# Design review: a minibinder for the lineage-specific thermal regulator protein

The target is the lineage-specific thermal regulator protein from Euryarchaeota.

Target sequence: MPLERLKKKLTTEVLWIYILSLLSRKSMYAYEVKAEIEKNFSFAPARITSYIVLYNLEKGGYVTSEWEDSENGRPNRKYYIITDSGKKLLKEGKSFINLVVSKIG

Starting binder sequence: MSFKEKLEKLLRRILKFFGFDEKTIKKTEKKMEKVVNRFTRATNKARAKVKSKKDEKDLEDLELFYEYELFKALMRAIRKYRAQ

Backbone model:
Amino acid sequence: MPLERLKKKLTTEVLWIYILSLLSRKSMYAYEVKAEIEKNFSFAPARITSYIVLYNLEKGGYVTSEWEDSENGRPNRKYYIITDSGKKLLKEGKSFINLVVSKIG
Amino acid sequence: MSFKEKLEKLLRRILKFFGFDEKTIKKTEKKMEKVVNRFTRATNKARAKVKSKKDEKDLEDLELFYEYELFKALMRAIRKYRAQ
């Protein structure tokens, strides 16, 4: 079905742009990413897919992680933050999508 | 199932996703034993202190955090197989 393939190609197959969009709004823990995508964009990526994409974004320098400040013996956790390079990639990705739509008419 | 078993199953799932054979999966499981045990011990310590609904939520979040940490440790180990 052509429309269903288009939806998949523009959501799960390009998950990185949705993750960067979320991180441009606020930092979050890795495990929050799947739920935030469901909430904000109405599709459900596999958890492993979300982890692979986030990992590759960090490896590429588009995202960084920091330890939360934890006191009173609570376990520390890492949260994730978009970098300047990630903001630039997000802007470029959005510009390309807009161009495609404008060319199709 | 226990959190340790959840981590062990996750480890195998990821390795199968990347297409590794059973020999490599078993080798990698052995290399990851210390990491799995460390995360399990930390989680068991937190589980022993659960008294409220908030503590239950915090424990769930901690388990999810360690799942991603395990994924990252595994990705680092996998990268070494490609050093040729």
């Amino acid at each position: 079905m052509p429309l269903e393939r288009l939806k998949k190609k523009l959501t799960t197959e390009v998950l990185w742009i949705y993750i960067l969009s979320l991180l441009s709004r606020k930092s979050m823990y890795a495990y929050e990413v799947k739920a935030e995508i469901e909430k904000n964009f109405s599709f459900a990526p596999a958890r492993i897919t979300s982890y692979i994409v986030l990992y590759n974004l960090e490896k590429g320098g588009y995202v960084t992680s920091e330890w939360e400040d934890s006191e009173n013996g609570r376990p520390n956790r890492k949260y994730y933050i978009i970098t300047d390079s990630g903001k630039k990639l997000l802007k470029e990705g959005k510009s390309f999508i807009n161009l495609v739509v404008s060319k199709i008419g | 199932m226990s959190f340790k078993e959840k981590l062990e199953k996750l480890l195998r799932r990821i390795l199968k996703f990347f297409g590794f054979d059973e020999k490599t999966i078993k080798k990698t499981e052995k290399k990851m034993e210390k990491v799995v045990n460390r995360f399990t011990r930390a989680t068991n310590k937190a589980r022993a202190k659960v008294k409220s609904k908030k503590d239950e939520k915090d424990l769930e979040d901690l388990e999810l955090f360690y799942e991603y940490e395990l994924f990252k440790a595994l990705m680092r180990a996998i990268r070494k197989y490609r050093a040729q």

All structures and binding changes described here are computational predictions, not measurements.

## Around the target's Tyr51 and Tyr55

The first mutant combines E69K and K72R in binder helix 3, and predicted binding is weaker than for the starting design. Arg72 keeps the hydrogen bond that Lys72 makes to target Tyr80, adds packing against Tyr55 and forms a salt bridge with Glu58, but it is still a positive charge near target Lys78. Lys69 loses the glancing contact that Glu69 has with target Lys78 and Tyr80, and several neighboring contacts rearrange. Extra positive charge near Lys78 may outweigh the gains, although the two substitutions cannot be judged separately. The starting design remains the current lead.

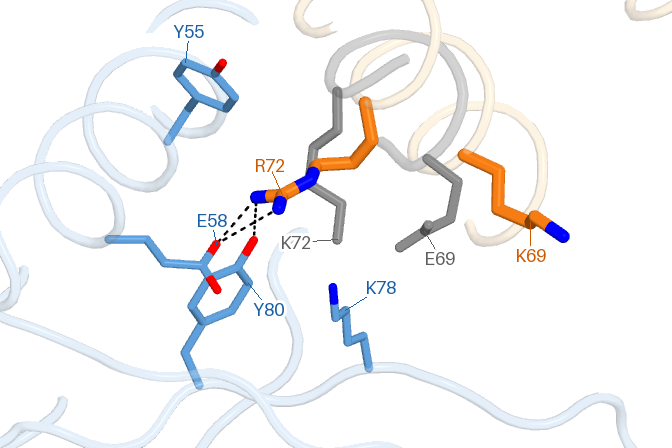
E69K and K72R near target Tyr55, Glu58, Lys78 and Tyr80, with old side chains in gray, new ones in orange and target residues in blue. Dashes in these pictures mark polar contacts in a single prediction; only those that persist from model to model count as bonds in the text.

R79M, toward the end of helix 3, is computed to be favorable. Binder Arg79 sits close to target Lys59, another positive charge, whereas the neutral methionine only brushes target Tyr55. With so little new contact, relief of repulsion is the likely explanation. This mutant becomes the current lead.

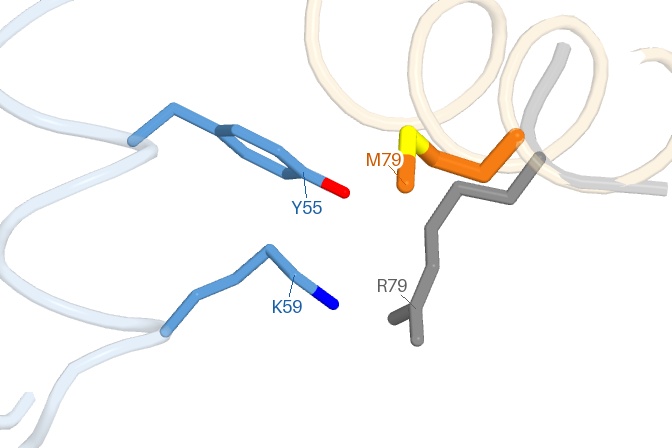
R79M with target Tyr55 and Lys59.

With L10F in helix 1, predicted binding is stronger. Leu10 has no consistent contact with the target, but the larger phenylalanine reaches target Tyr51. Binder Glu67 also gains a hydrogen bond to that tyrosine and a salt bridge with target Arg47, while binder Arg13 now lies near the like charge of Arg47. The aromatic packing and new polar contacts seem to outweigh any repulsion, and the substitution is carried forward.

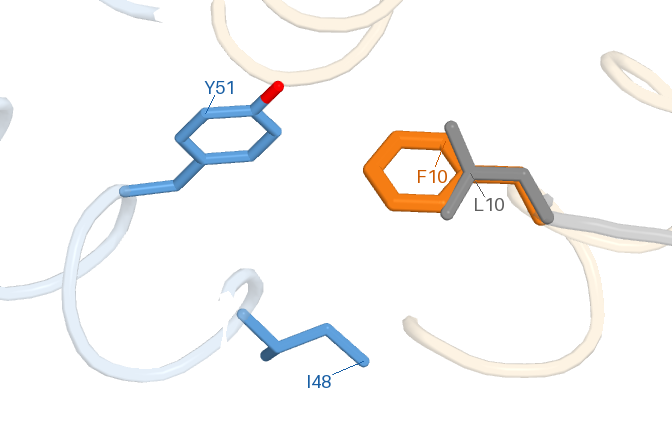
L10F with target Ile48 and Tyr51.

M75V in helix 3 is computed to be strongly unfavorable. Both methionine and valine rest against target Tyr55, so the contacts alone do not explain the drop. A short, beta-branched side chain may cover the ring less well, and it is generally less suited to a helix. Met75 stays.

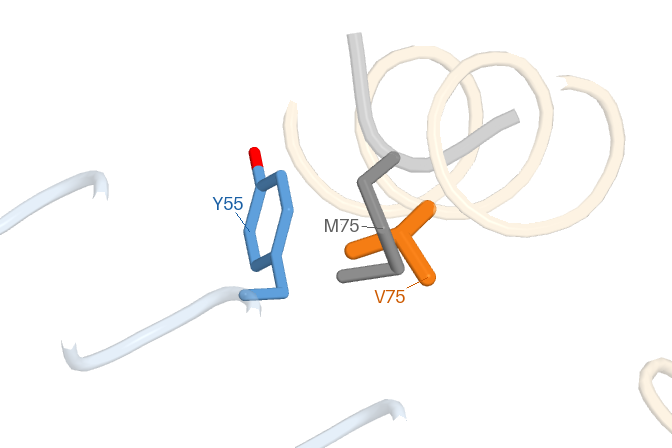
M75V beside target Tyr55.

Y68V, in the middle of helix 3, makes predicted binding much weaker. Binder Tyr68 nestles among target Ala30, Tyr51, Leu54 and Tyr80 and forms a hydrogen bond to the backbone of Tyr55. The valine cannot be placed reliably, so its contacts are unknown. It is probably too small to fill this site, and it has no hydroxyl for the hydrogen bond. The current lead is unchanged.

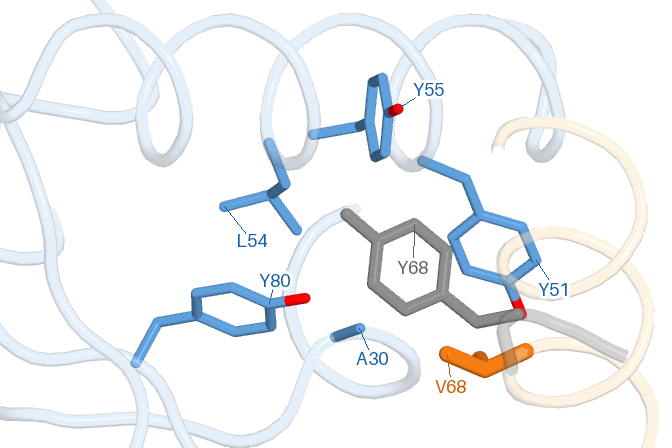
Y68V among target Ala30, Tyr51, Leu54, Tyr55 and Tyr80.

The helix 3 pair Y68F and K72E is computed to be unfavorable. Phe68 still packs against target Ala30, Tyr51 and Tyr80 and adds Lys78, but it loses Leu54 and the backbone hydrogen bond to Tyr55. Glu72 turns the like-charge pairing with target Lys78 into a salt bridge, at the expense of the hydrogen bond to Tyr80. Packing by binder Asp61 and Phe65 also changes. The lost hydrogen bonds are a plausible cause, though neither substitution can be blamed alone, and neither is kept.

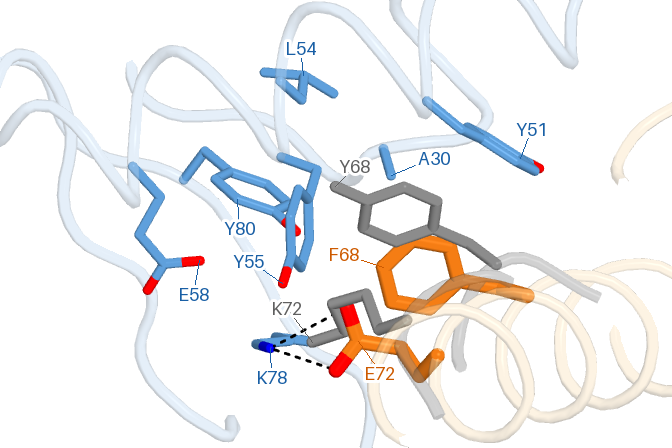
Y68F and K72E with target Ala30, Tyr51, Leu54, Tyr55, Glu58, Lys78 and Tyr80.

For M75S in helix 3, predicted binding is far weaker. Methionine lies against target Tyr55, while the placement of serine is uncertain. Taken with the valine mutant, this suggests that the position needs a long nonpolar side chain to cover the ring. The current lead keeps its methionine.

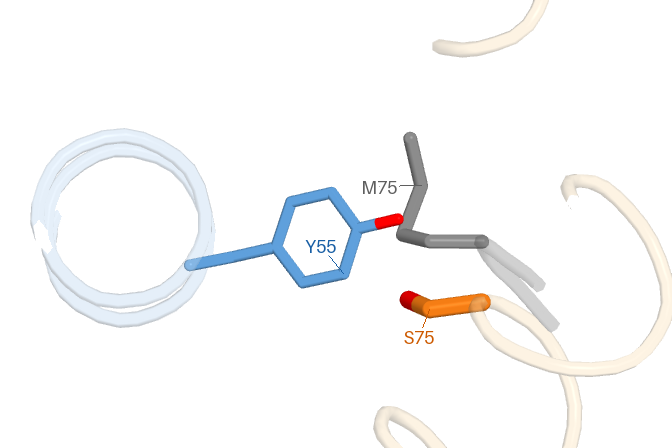
M75S beside target Tyr55.

## Toward the two ends of binder helix 3

D61Y, in the early part of helix 3, is computed to be unfavorable. Aspartate and tyrosine both pack against target Tyr31, so the contacts offer no clear cause. With target Arg77 nearby, an acidic side chain may suit the surroundings better than a bulky neutral ring. Asp61 is retained.

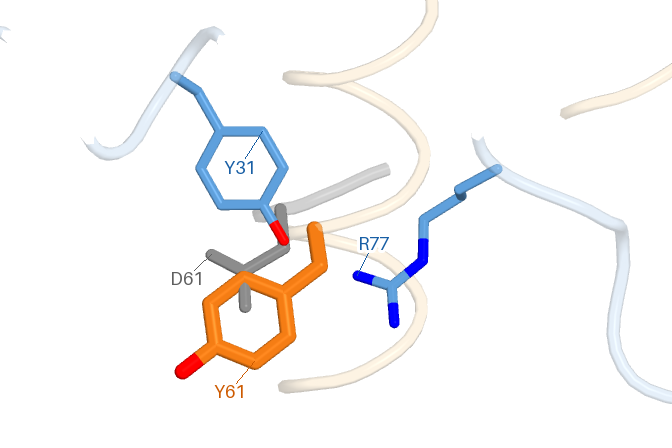
D61Y with target Tyr31 and Arg77.

At the far end of the helix, M79E gives stronger predicted binding. Met79 only grazes target Tyr55 and Lys59, whereas glutamate packs against Tyr55, hydrogen-bonds to it and forms a salt bridge with Lys59. The progression from positive arginine through neutral methionine to negative glutamate points to charge complementarity with that lysine. Glu79 replaces Met79 in the current lead.

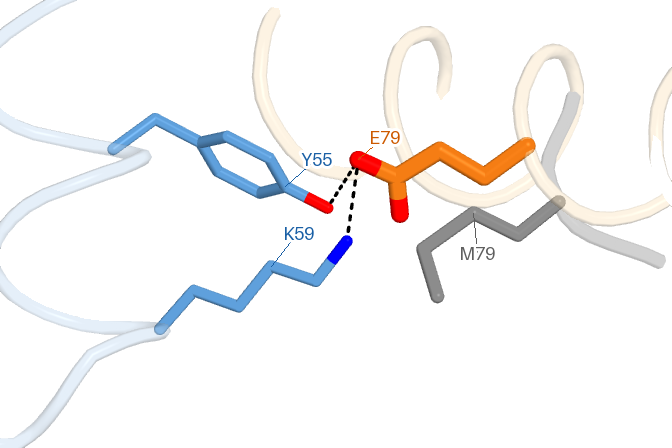
M79E with target Tyr55 and Lys59.

One residue further along, K80A leaves predicted binding about the same. Neither lysine nor alanine has a lasting contact with the target, which probably explains why removing this charge matters so little. The substitution is not adopted.

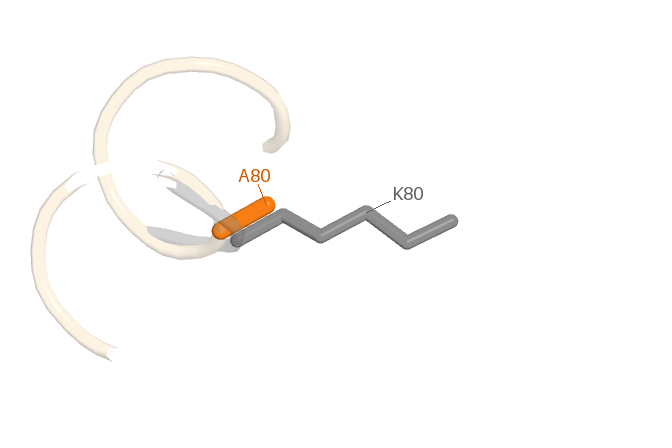
K80A, with no target residue close enough to be drawn.

## The target's Tyr31, its Arg77 loop and the adjoining helical face

Predicted binding is weaker with F65W in helix 3. Binder Phe65 sits against target Trp67, Arg77 and Lys78. Tryptophan keeps Trp67 and Arg77 but trades Lys78 for Tyr31, and binder Asp61 loses its salt bridge with target Arg77. The larger ring may fit this surface less neatly. Phe65 stays in place.

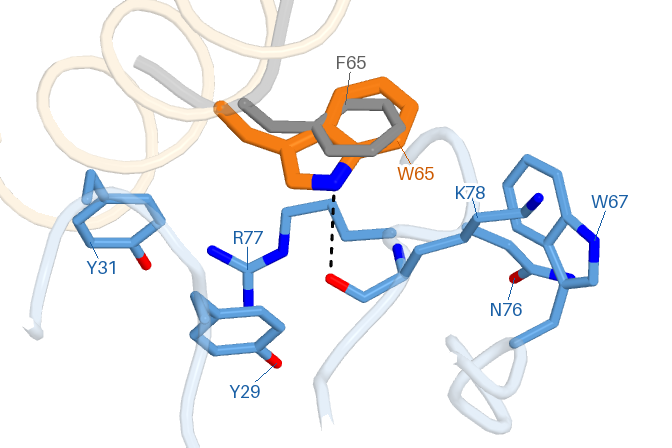
F65W with target Tyr29, Tyr31, Trp67, Asn76, Arg77 and Lys78.

F71Y, also in helix 3, is computed to be roughly neutral. Either ring packs against target Tyr51, Ile52 and Tyr55, and the added hydroxyl finds no hydrogen bond to the target. Elsewhere, binder Ile14, Leu62 and Leu64 gain packing with target Ile48, Arg77 and Arg47, respectively, while binder Asp61 loses its salt bridge with Arg77. These shifts may be minor or may cancel out. The current lead keeps Phe71.

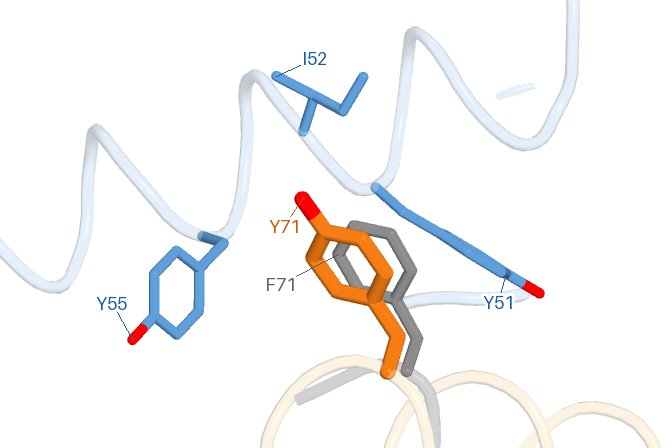
F71Y against target Tyr51, Ile52 and Tyr55.

With D61E in helix 3, predicted binding is essentially unchanged. Both acids pack against target Tyr31 and form a salt bridge with target Arg77. Set beside the tyrosine mutant, this suggests that charge matters more here than exact length. Asp61 remains.

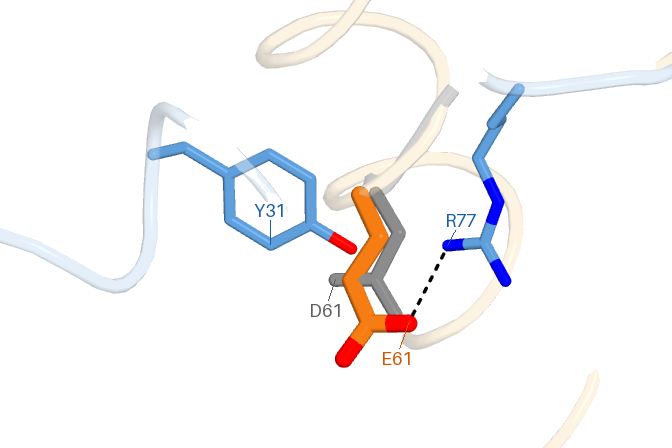
D61E with target Tyr31 and Arg77.

The helix 3 substitution F65E is computed to be unfavorable. Glutamate stays against target Arg77 and adds a hydrogen bond to the backbone of Lys78, but it gives up the packing of phenylalanine against Trp67 and Lys78. The polar contact apparently does not make up for the missing ring, and the mutant is set aside.

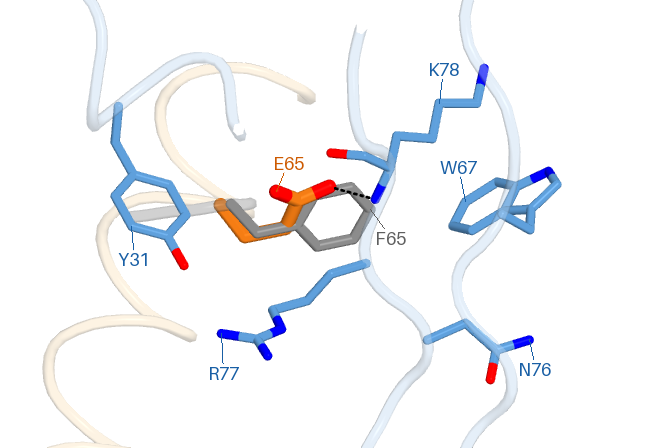
F65E with target Tyr31, Trp67, Asn76, Arg77 and Lys78.

At the same position, F65Q makes predicted binding much weaker. Of the three target residues that phenylalanine touches, glutamine keeps only Arg77, and binder Tyr68 loses its hydrogen bond to the target's Tyr55 backbone. Glutamine may fare worse than glutamate because it offers neither the hydrogen bond to target Lys78 nor a negative charge beside this basic stretch. The current lead again keeps Phe65.

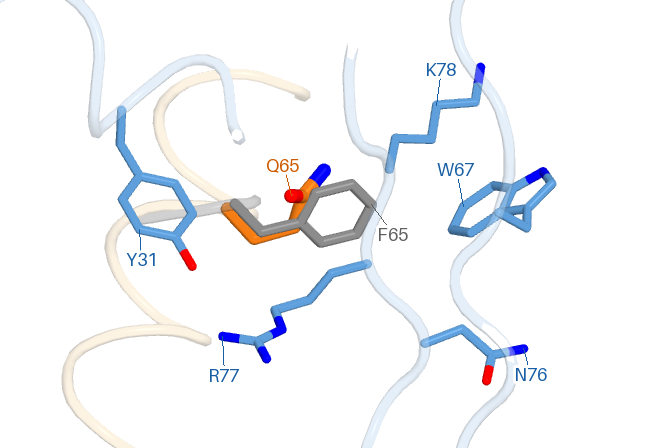
F65Q with target Tyr31, Trp67, Asn76, Arg77 and Lys78.

Together, L64M and K72F in helix 3 are computed to be unfavorable. Met64 packs against target Tyr31 as leucine does. Phe72 stays against target Tyr55 and removes the like charge near Lys78, but it cannot hydrogen-bond to Tyr80. Binder Tyr68 also loses its bond to the target backbone. Gains elsewhere, including a salt bridge from binder Glu69 to target Lys78, appear not to compensate. The separate effects of the substitutions are unknown, and both are dropped.

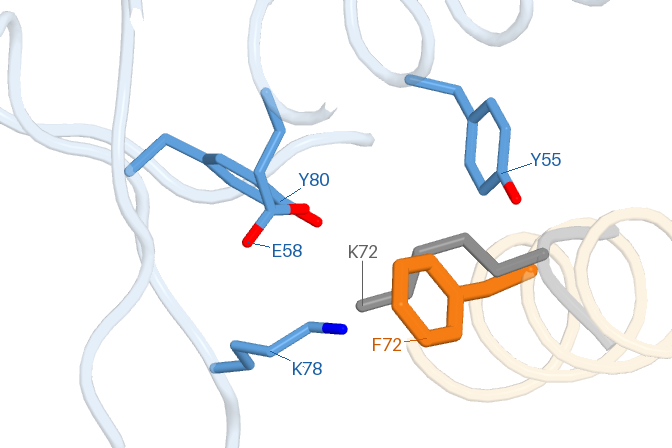
K72F with target Tyr55, Glu58, Lys78 and Tyr80.

## Nonpolar contacts at the target's Ile48 and Tyr31

Combining I14V in helix 1 with T28F in helix 2 gives stronger predicted binding. Val14 packs against target Ile48, where Ile14 has no consistent contact. Position 28 makes no stable contact with the target as either threonine or phenylalanine, so any effect there is probably indirect, perhaps through the packing of the binder's own helices. The gain belongs to the pair, and both substitutions enter the current lead.

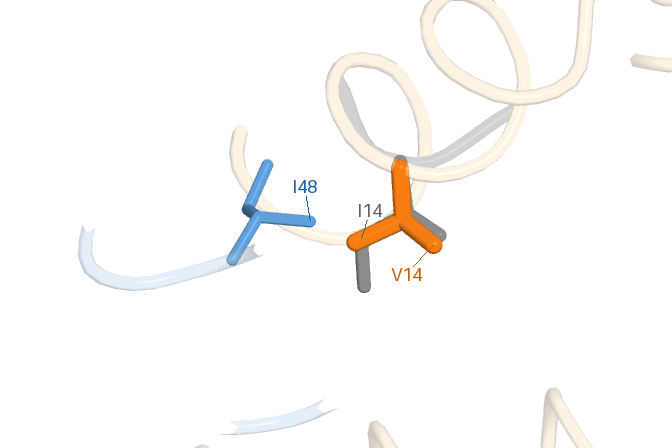
I14V beside target Ile48.

L64I in helix 3 is computed to be strongly unfavorable. Both isomers touch target Tyr31, leaving the size of the loss unexplained by contacts. Branching next to the backbone may strain the helix or alter how the side chain meets the ring. Leu64 is kept.

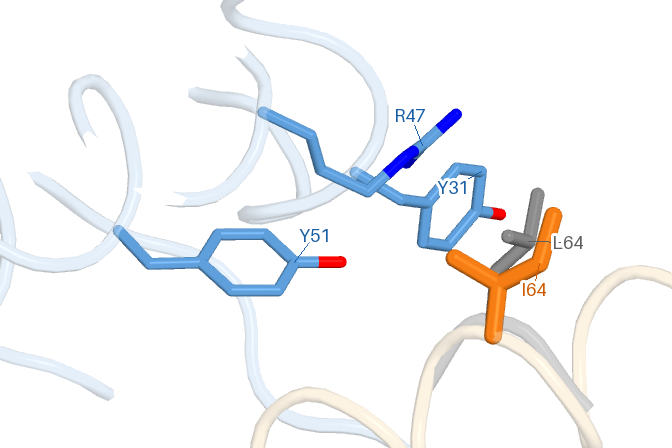
L64I with target Tyr31, Arg47 and Tyr51.

## The interface as a whole

The best design in the series carries L10F, I14V, T28F and R79E. Its predicted binding is much stronger than that of the starting design, and its interface is modelled with confidence.

Final binder sequence: MSFKEKLEKFLRRVLKFFGFDEKTIKKFEKKMEKVVNRFTRATNKARAKVKSKKDEKDLEDLELFYEYELFKALMRAIEKYRAQ

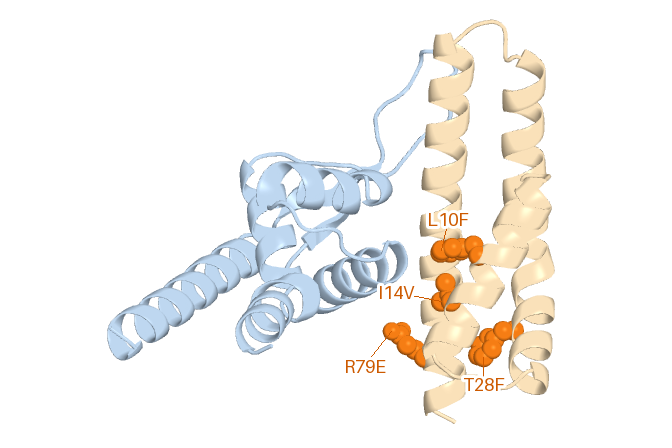
The final complex, with the target in pale blue, the binder in pale orange and side chains that differ from the start as orange spheres.

The predictions favor a binder that lays a nonpolar, largely aromatic face of helix 3 across the target. Binder Tyr68 is central, filling the site formed by target Ala30, Tyr51, Leu54 and Tyr80 while bonding to the Tyr55 backbone. Around it, the preferred binder residues are Leu64 against target Tyr31, Phe65 against Trp67, Arg77 and Lys78, and the long Met75 against Tyr55. Position 71 accepts phenylalanine or tyrosine. Helix 1 widens the patch, with Phe10 on target Tyr51, Phe17 and Phe18 on Ile52, and Val14, assessed only together with Phe28, on Ile48.

At the edges, the predictions favor acidic binder residues facing the target's basic ones. The clearest case is Glu79 opposite target Lys59, and either acid serves at position 61 opposite Arg77. Binder Asp58 and Glu67 pair with target Arg74 and Arg47, though neither is varied here. Lys72 is best left with its hydrogen bond to target Tyr80, bearing in mind that every replacement comes with a second substitution.

The changes to avoid, by these predictions, are small side chains at binder positions 68 and 75, isoleucine at 64, a polar side chain or a larger ring at 65, tyrosine at 61 and a positive charge at 79.